Our target is a cytosolic protein from Fictibacillus, or possibly one domain of it. The site is mostly a face of β-strands, bordered by loops and a helix, where hydrophobic patches lie among charged side chains.

Here is the target: MFSKLQSLMNSQAETSEDHSNPLLRTHYFKGSKEAIIAYLAEIVKEDKNYRALGDSAERGEITFDILYPKKAFAVITAVTFQGRHTAVDINVTAESALPFQYAHCERMAVTIYQLLKEKFELIGTGLAENYQ

And here is the starting binder, an antibody Fv: VH: EVQLQESGPSLVKPSQTLSLTCSVTGDPSPSNIWSWIRKFPGNKLEYMGYILGSGRTSYHPSLKSRISITRDTSKNQHYLQLSSVTTEDTATYYCANFKLDYWGEGTLVTVSA VL: DIVLTQSPATLSVTPGDSVSLSCRASQSVSKNLHWYQQKSHESPRLLIKYASERASGIPSRFSGSGSGTDFTLSINSVETEDFGMYFCQQWQGLVTTFGGGTKLEIK

The predicted pose of the binder on its target:
């Protein structure tokens, strides 16, 4: 019985190339994975809404806690191709036992993409054939 | 509550591929990111890598040429393959969630000629 | 890789004693240092996250402190169920790594 209740409390949002929500399709930016991760690491360090967990610009990875408005954590991966374009994927996982956390996780993923758009040129999202 | 269980052969010969399955049962946690960790004789723990829901992976650099983590979401399973094993790969292998607050029971894999 | 050095390797105590376990990082990990307990034939159990935050369900006799490179796990009045291995873990660097462990054993 308690296991079924716990499953209703689990939620996450993860981006993908073919996500049914266009806002959660993989975003492609002009720039290197190193620049993207460094920018996110700076934001996470300076903004009290976040708490750093770990990052590697070389591996194209950053993880951090989201403390506001609701507790969650983000895992972000960046893969550079052709030396100048970087695919960015985001997973946001709720840290609440409360149900129905997907909308919060989704909003945080979209927020992270908006932060990147403030610094890097968005050149497309998933299902676009023109980026290669 | 989420439960994780490792399964697979307990004995593997050198140069073969070690293959393990992690089965996730019960209601899922808020995490859909799964990790593999191993504990060597002498109590040394090594984080091996993780897999996202999308199938994207991240591996410990020392294992990158030999490790593969995959998943089957329809079965609530994820898999570890470690190729070209040596006796130094003898360890207890654990699956866990990303933040390492839910762990499987562990399975001892011995690599011996 | 960030190396975590735990000391002592073994700590022999009587139930009721209070103890401190040390973890030293080769470079700063800020507060991104976590503690695990592993009893015989069991999986690791998260005790302390972010240097000082007790994980859910962890008794108040466990506490953590430190920042940067020097960290301490304290157990106030050790109980018989506390004997086992203790590991620190960092998640600041390129990959998460663990310390070599401290064995807490009965005297």

HC and LC mark the binder's heavy and light chains, each numbered sequentially, and residues without those labels belong to the target. All structures and binding effects here are computed, and however reasonable they look, none has been measured. Each variant is built on and compared with the best design so far, the template.

We begin in CDR-H2 with HC S58H, and predicted affinity decreases. The serine hydrogen-bonds to Arg59 and Glu61, whereas histidine only rests against Glu61. LC Trp91 also loses its backbone bond to Gly54, so the ring may be too bulky for this spot.

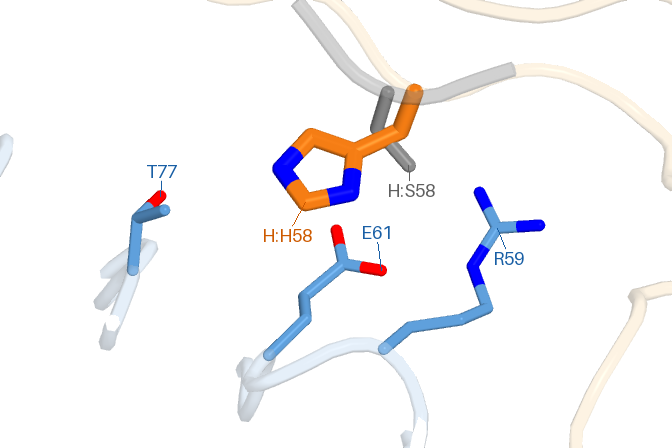
HC S58H near Arg59, Glu61 and Thr77, with the old side chain gray, the new one orange and target residues blue. Only one of the repeated predictions is pictured each time, with dashes for its possible hydrogen bonds; the text counts only contacts that most of the models share.

Combining HC S54Y and HC R56K in CDR-H2 with LC Q92D in CDR-L3 increases predicted affinity. The tyrosine gives up serine's side-chain bond to Glu14, keeps the backbone bond, and spreads over Thr15, Ser16 and His19. The lysine preserves the salt bridge to Asp89 and adds a hydrogen bond to Thr77. The aspartate, replacing a glutamine that hardly engaged the target, pairs with Arg59, while neighboring LC Gly93 and LC Leu94 gain backbone bonds to Asp55 and Glu61. We cannot divide the credit, and all three replacements enter the template.

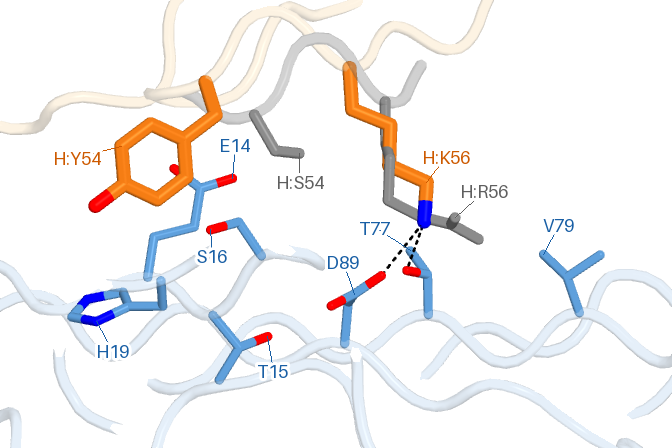
HC S54Y and HC R56K among Glu14, Thr15, Ser16, His19, Thr77 and Asp89.

With HC P30V, in CDR-H1, predicted affinity is essentially unchanged. Proline has no lasting contact and valine merely grazes Thr93, so little seems at stake. Proline stays.

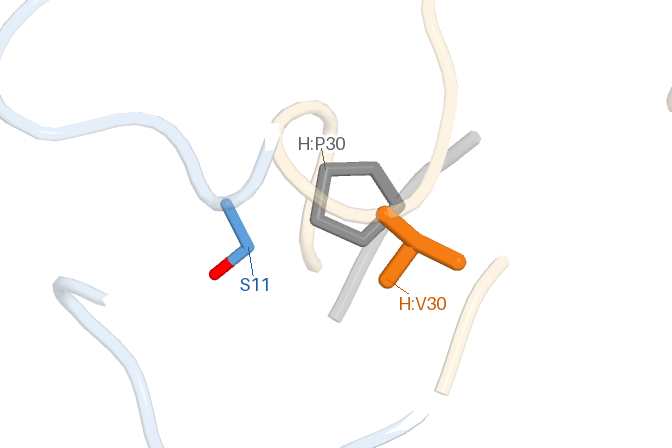
HC P30V beside Ser11.

Back in CDR-H2, HC L52Q brings an increase in predicted affinity. Leucine only brushes Glu14 and Val75, but the glutamine amide hydrogen-bonds to Asn91. A polar partner probably suits this location better than a loosely fitting hydrophobic one, even though HC Tyr54 slips off His19. This becomes the template.

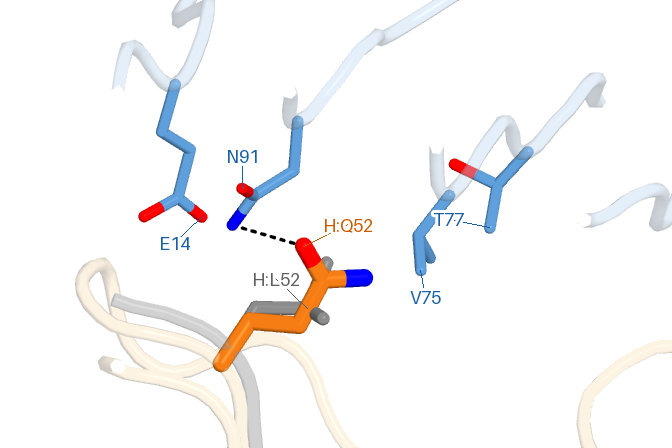
HC L52Q with Glu14, Val75, Thr77 and Asn91.

Next come HC Y50K, HC K56Q and LC W91L together, and predicted affinity decreases sharply. HC Lys50 gains a salt bridge to Glu61, where tyrosine contributed little. But neutral HC Gln56 loses Asp89 and Thr77, and LC Leu91 scarcely reaches Leu53, which the broad tryptophan ring covered. The bond from HC Gln52 to Asn91 goes too. The losses apparently outweigh the new ion pair, though no single replacement can be blamed.

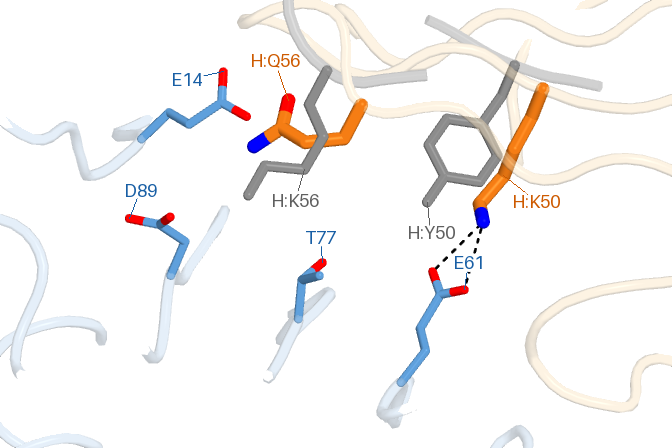
HC K56Q and HC Y50K near Glu14, Glu61, Thr77 and Asp89.

HC P30V returns on the current template, again with no real change in predicted affinity. A glancing contact with Gln12 is traded for one with Thr93, as we might expect at the rim of an interface.

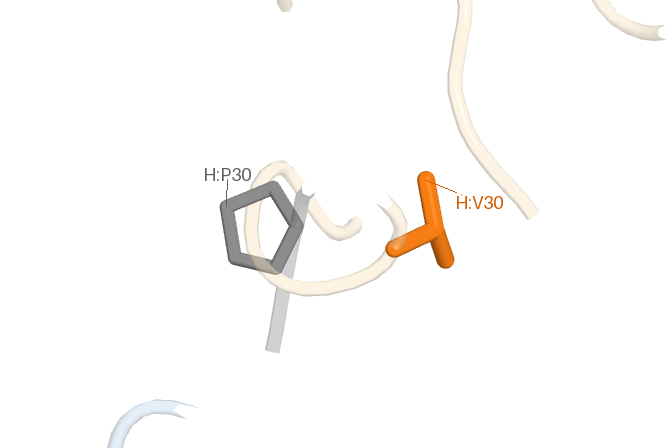
HC P30V, with no target residue near enough to draw.

For LC D92F, predicted affinity decreases. Aspartate holds Arg59 through a salt bridge and a backbone hydrogen bond; phenylalanine keeps neither and only skims Leu53, Gly54 and Asp55. LC Leu94 also lets go of Thr63 and its backbone bond to Glu61, suggesting that the ring unsettles CDR-L3.

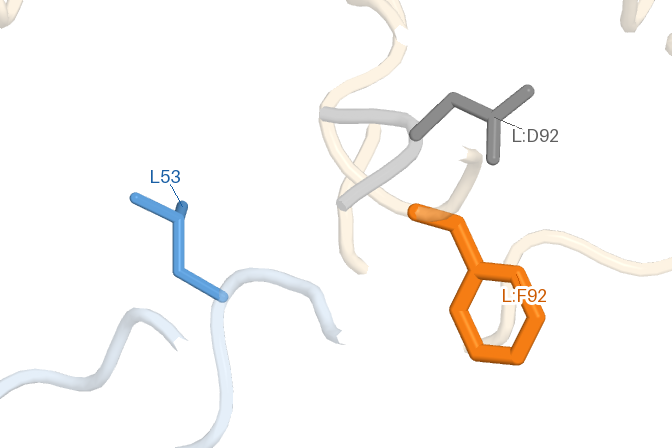
LC D92F near Leu53, with the old binder overlaid on the new pose.

Farther along that loop, LC L94A leaves predicted affinity about level. Alanine gives up leucine's contacts with Thr63 and Val75 but retains the backbone bond to Glu61, and LC Gly93 gains one to Thr63. The main chain may matter more here than the side chain. The template keeps leucine.

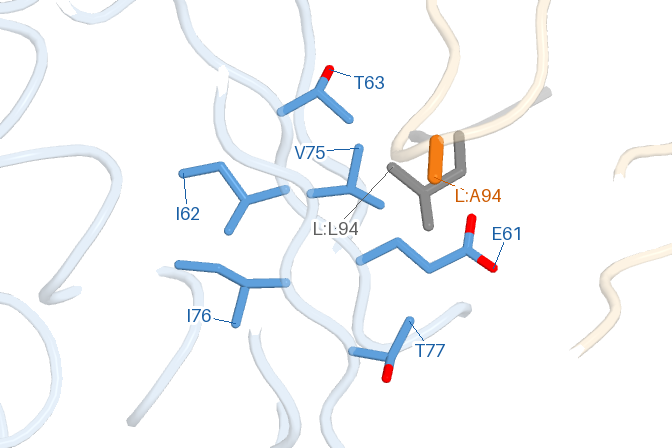
LC L94A facing Glu61, Thr63, Val75 and Thr77.

Predicted affinity also holds steady with HC S29P. This CDR-H1 serine makes only a passing contact with Ser11, and proline makes no stable one, so there is little to lose.

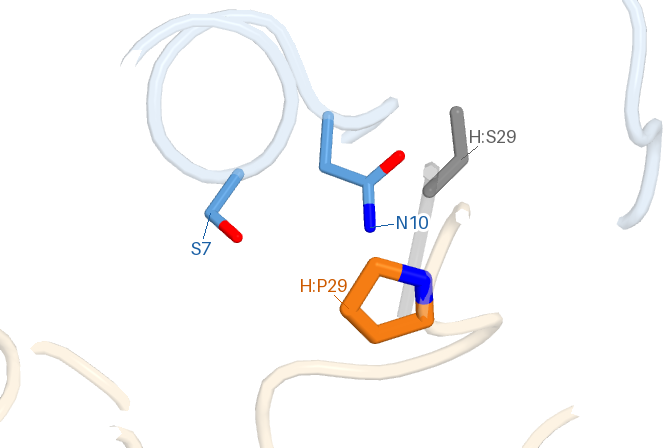
HC S29P near Ser7 and Asn10, with the old binder overlaid on the new pose.

LC D92T makes no appreciable difference to predicted affinity. Yet threonine loses both links to Arg59 and finds no substitute. So the salt bridge looks dispensable, and phenylalanine's cost more likely comes from its bulk or hydrophobicity. Aspartate remains in the template.

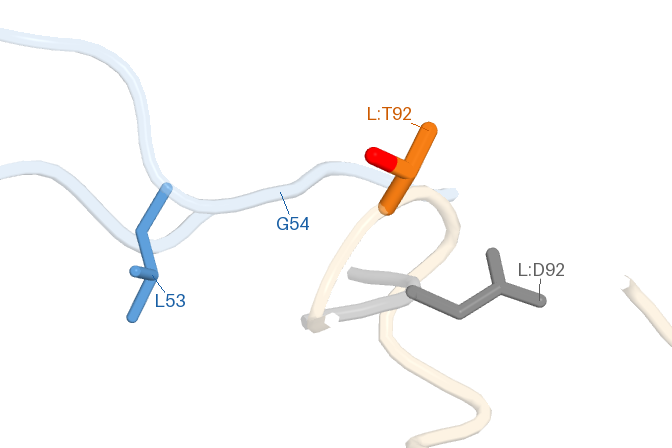
LC D92T near Leu53 and Gly54, with the old binder overlaid on the new pose.

When we make HC S58G, predicted affinity increases. In this template the serine is only faintly in touch with Glu61, and glycine has no steady contact, so the contacts do not explain the gain. Extra room or backbone freedom would fit with the histidine result, but that is an inference. Glycine joins the template.

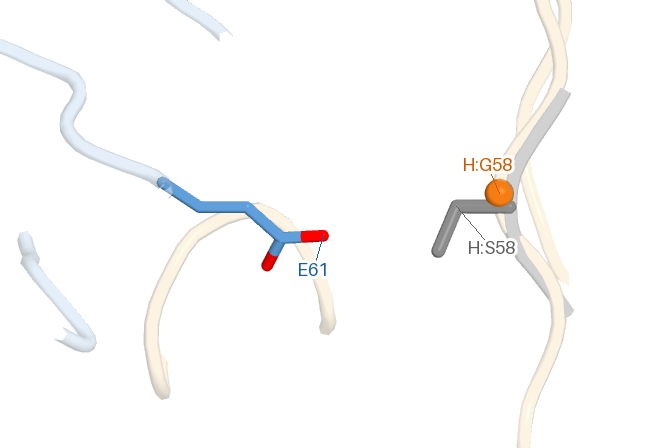
HC S58G beside Glu61.

In CDR-L2, LC Y50A leaves predicted affinity much as it was. The tyrosine lies against Arg51 and Leu53 and hydrogen-bonds to Asp65, while alanine just reaches Arg51. The contacts do not tell us why so much can be removed so cheaply. Tyrosine is retained.

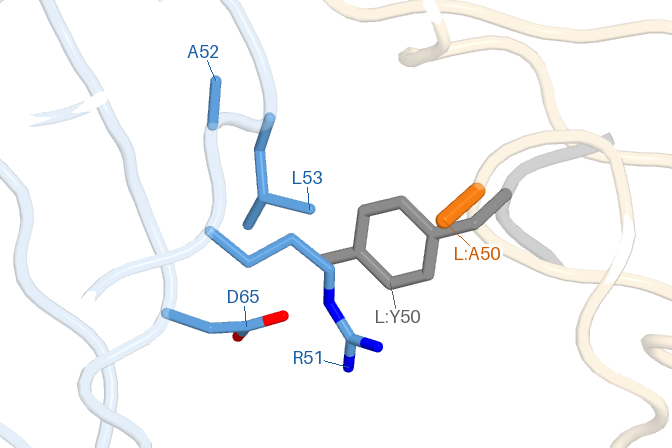
LC Y50A with Arg51, Ala52, Leu53 and Asp65.

A steep decrease in predicted affinity follows LC E53K, in the same loop. Glutamate forms a salt bridge with Arg51, and lysine would put a positive charge beside that arginine. Repulsion is a natural explanation, but the variant cannot be placed reliably on the target, so its contacts are unknown.

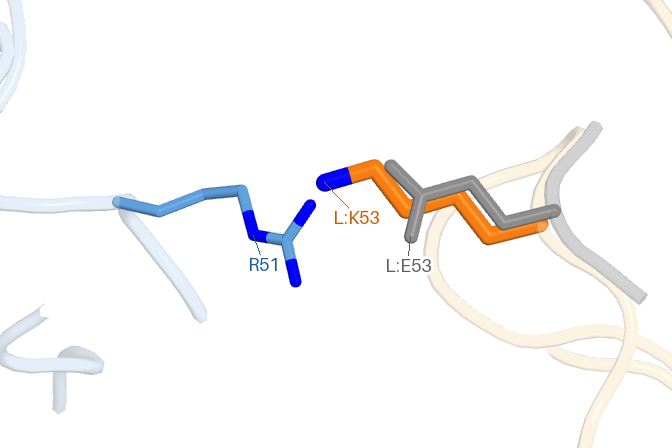
LC E53K near Arg51, with the variant overlaid on the earlier design's pose.

We revisit LC D92F, now with HC Gly58 present, and predicted affinity decreases greatly. The links to Arg59 vanish again, the binder shifts, and LC Leu94 comes away from Glu61 and Thr63. Since threonine was tolerated, disruption of the loop's fit seems the likelier cause than the missing charge.

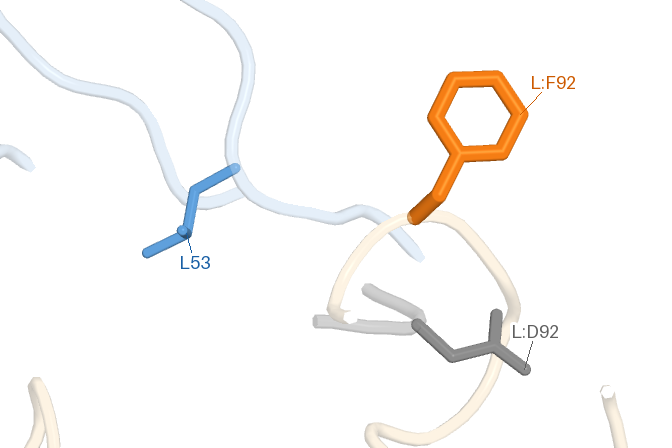
LC D92F near Leu53, with the old binder overlaid on the shifted pose.

Next door, LC G93R decreases predicted affinity. Glycine bonds to Asp55 backbone to backbone. Arginine makes a salt bridge to it instead, but approaches the like-charged Lys45, while LC Asp92 loses Arg59 and LC Leu94 loses its bond to Glu61. A long side chain probably prevents the loop from lying as it did.

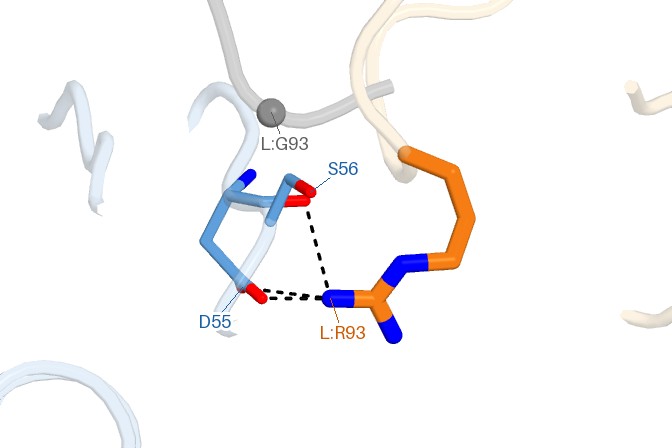
LC G93R near Asp55 and Ser56, with the old binder overlaid on the new pose.

In CDR-H3, predicted affinity decreases with HC F98M. Phenylalanine spans Thr63, Phe73 and Val75, whereas methionine keeps only Phe73, and HC Lys99 and LC Asn32 lose their packing against Leu53. A broad, rigid ring seems to fill this patch better than a flexible chain.

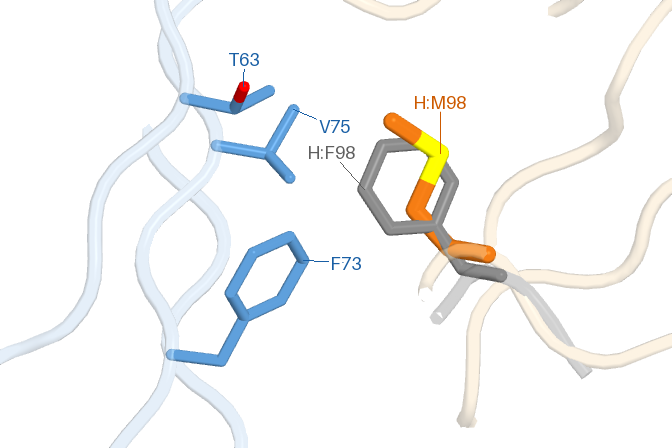
HC F98M against Thr63, Phe73 and Val75.

LC L94K produces a large decrease in predicted affinity. Lysine keeps the backbone bond to Glu61 and adds a hydrogen bond to Thr77, but loses Thr63, and the bond from HC Gln52 to Asn91 breaks. Alanine also lost Thr63 without penalty, so the trouble is more plausibly a long, charged side chain lodged near Val75.

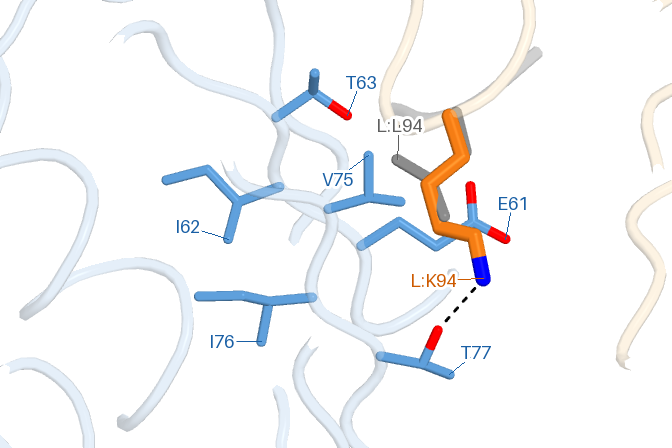
LC L94K among Glu61, Thr63, Val75 and Thr77.

The best design therefore carries HC L52Q, HC S54Y, HC R56K, HC S58G and LC Q92D. Its predicted affinity is far above that of the starting antibody, and its interface is modelled with confidence.

Here is its sequence: VH: EVQLQESGPSLVKPSQTLSLTCSVTGDPSPSNIWSWIRKFPGNKLEYMGYIQGYGKTGYHPSLKSRISITRDTSKNQHYLQLSSVTTEDTATYYCANFKLDYWGEGTLVTVSA VL: DIVLTQSPATLSVTPGDSVSLSCRASQSVSKNLHWYQQKSHESPRLLIKYASERASGIPSRFSGSGSGTDFTLSINSVETEDFGMYFCQQWDGLVTTFGGGTKLEIK

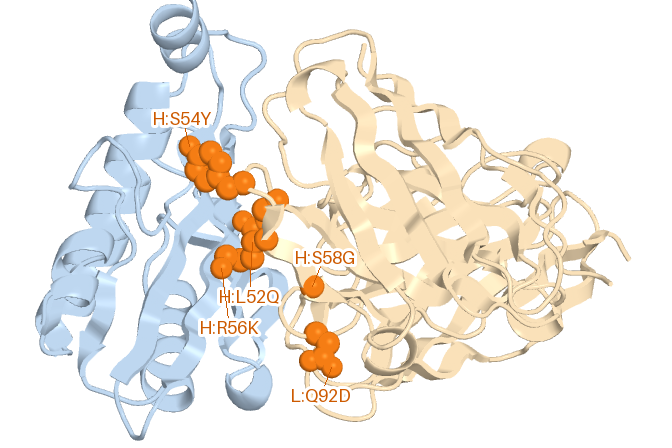
The final complex, with the target pale blue, the binder pale orange and side chains that differ from the start as orange spheres.

So what does this target want? The predictions favor an aromatic ring at HC 98 over Thr63, Phe73 and Val75, an acid at LC 53 facing Arg51, and glutamine at HC 52 to meet Asn91. They favor glycine at HC 58 and at LC 93, where CDR-L3 meets the target through its backbone. Aspartate or threonine suits LC 92, and leucine or alanine suits LC 94.

The modelled interface also uses HC Tyr54 along the Glu14 to Ser16 stretch, HC Lys56 against Asp89, HC Lys99 against Asp65 and Glu95, and LC Trp91 over Leu53, though none was tested alone. HC 29, HC 30 and LC 50 tolerate the replacements tried.

The predictions argue against positive charge beside Arg51, bulk at HC 58 or LC 92, and long basic side chains at LC 93 or LC 94. A new salt bridge or hydrogen bond appears to be a poor bargain when it disturbs the fit around it.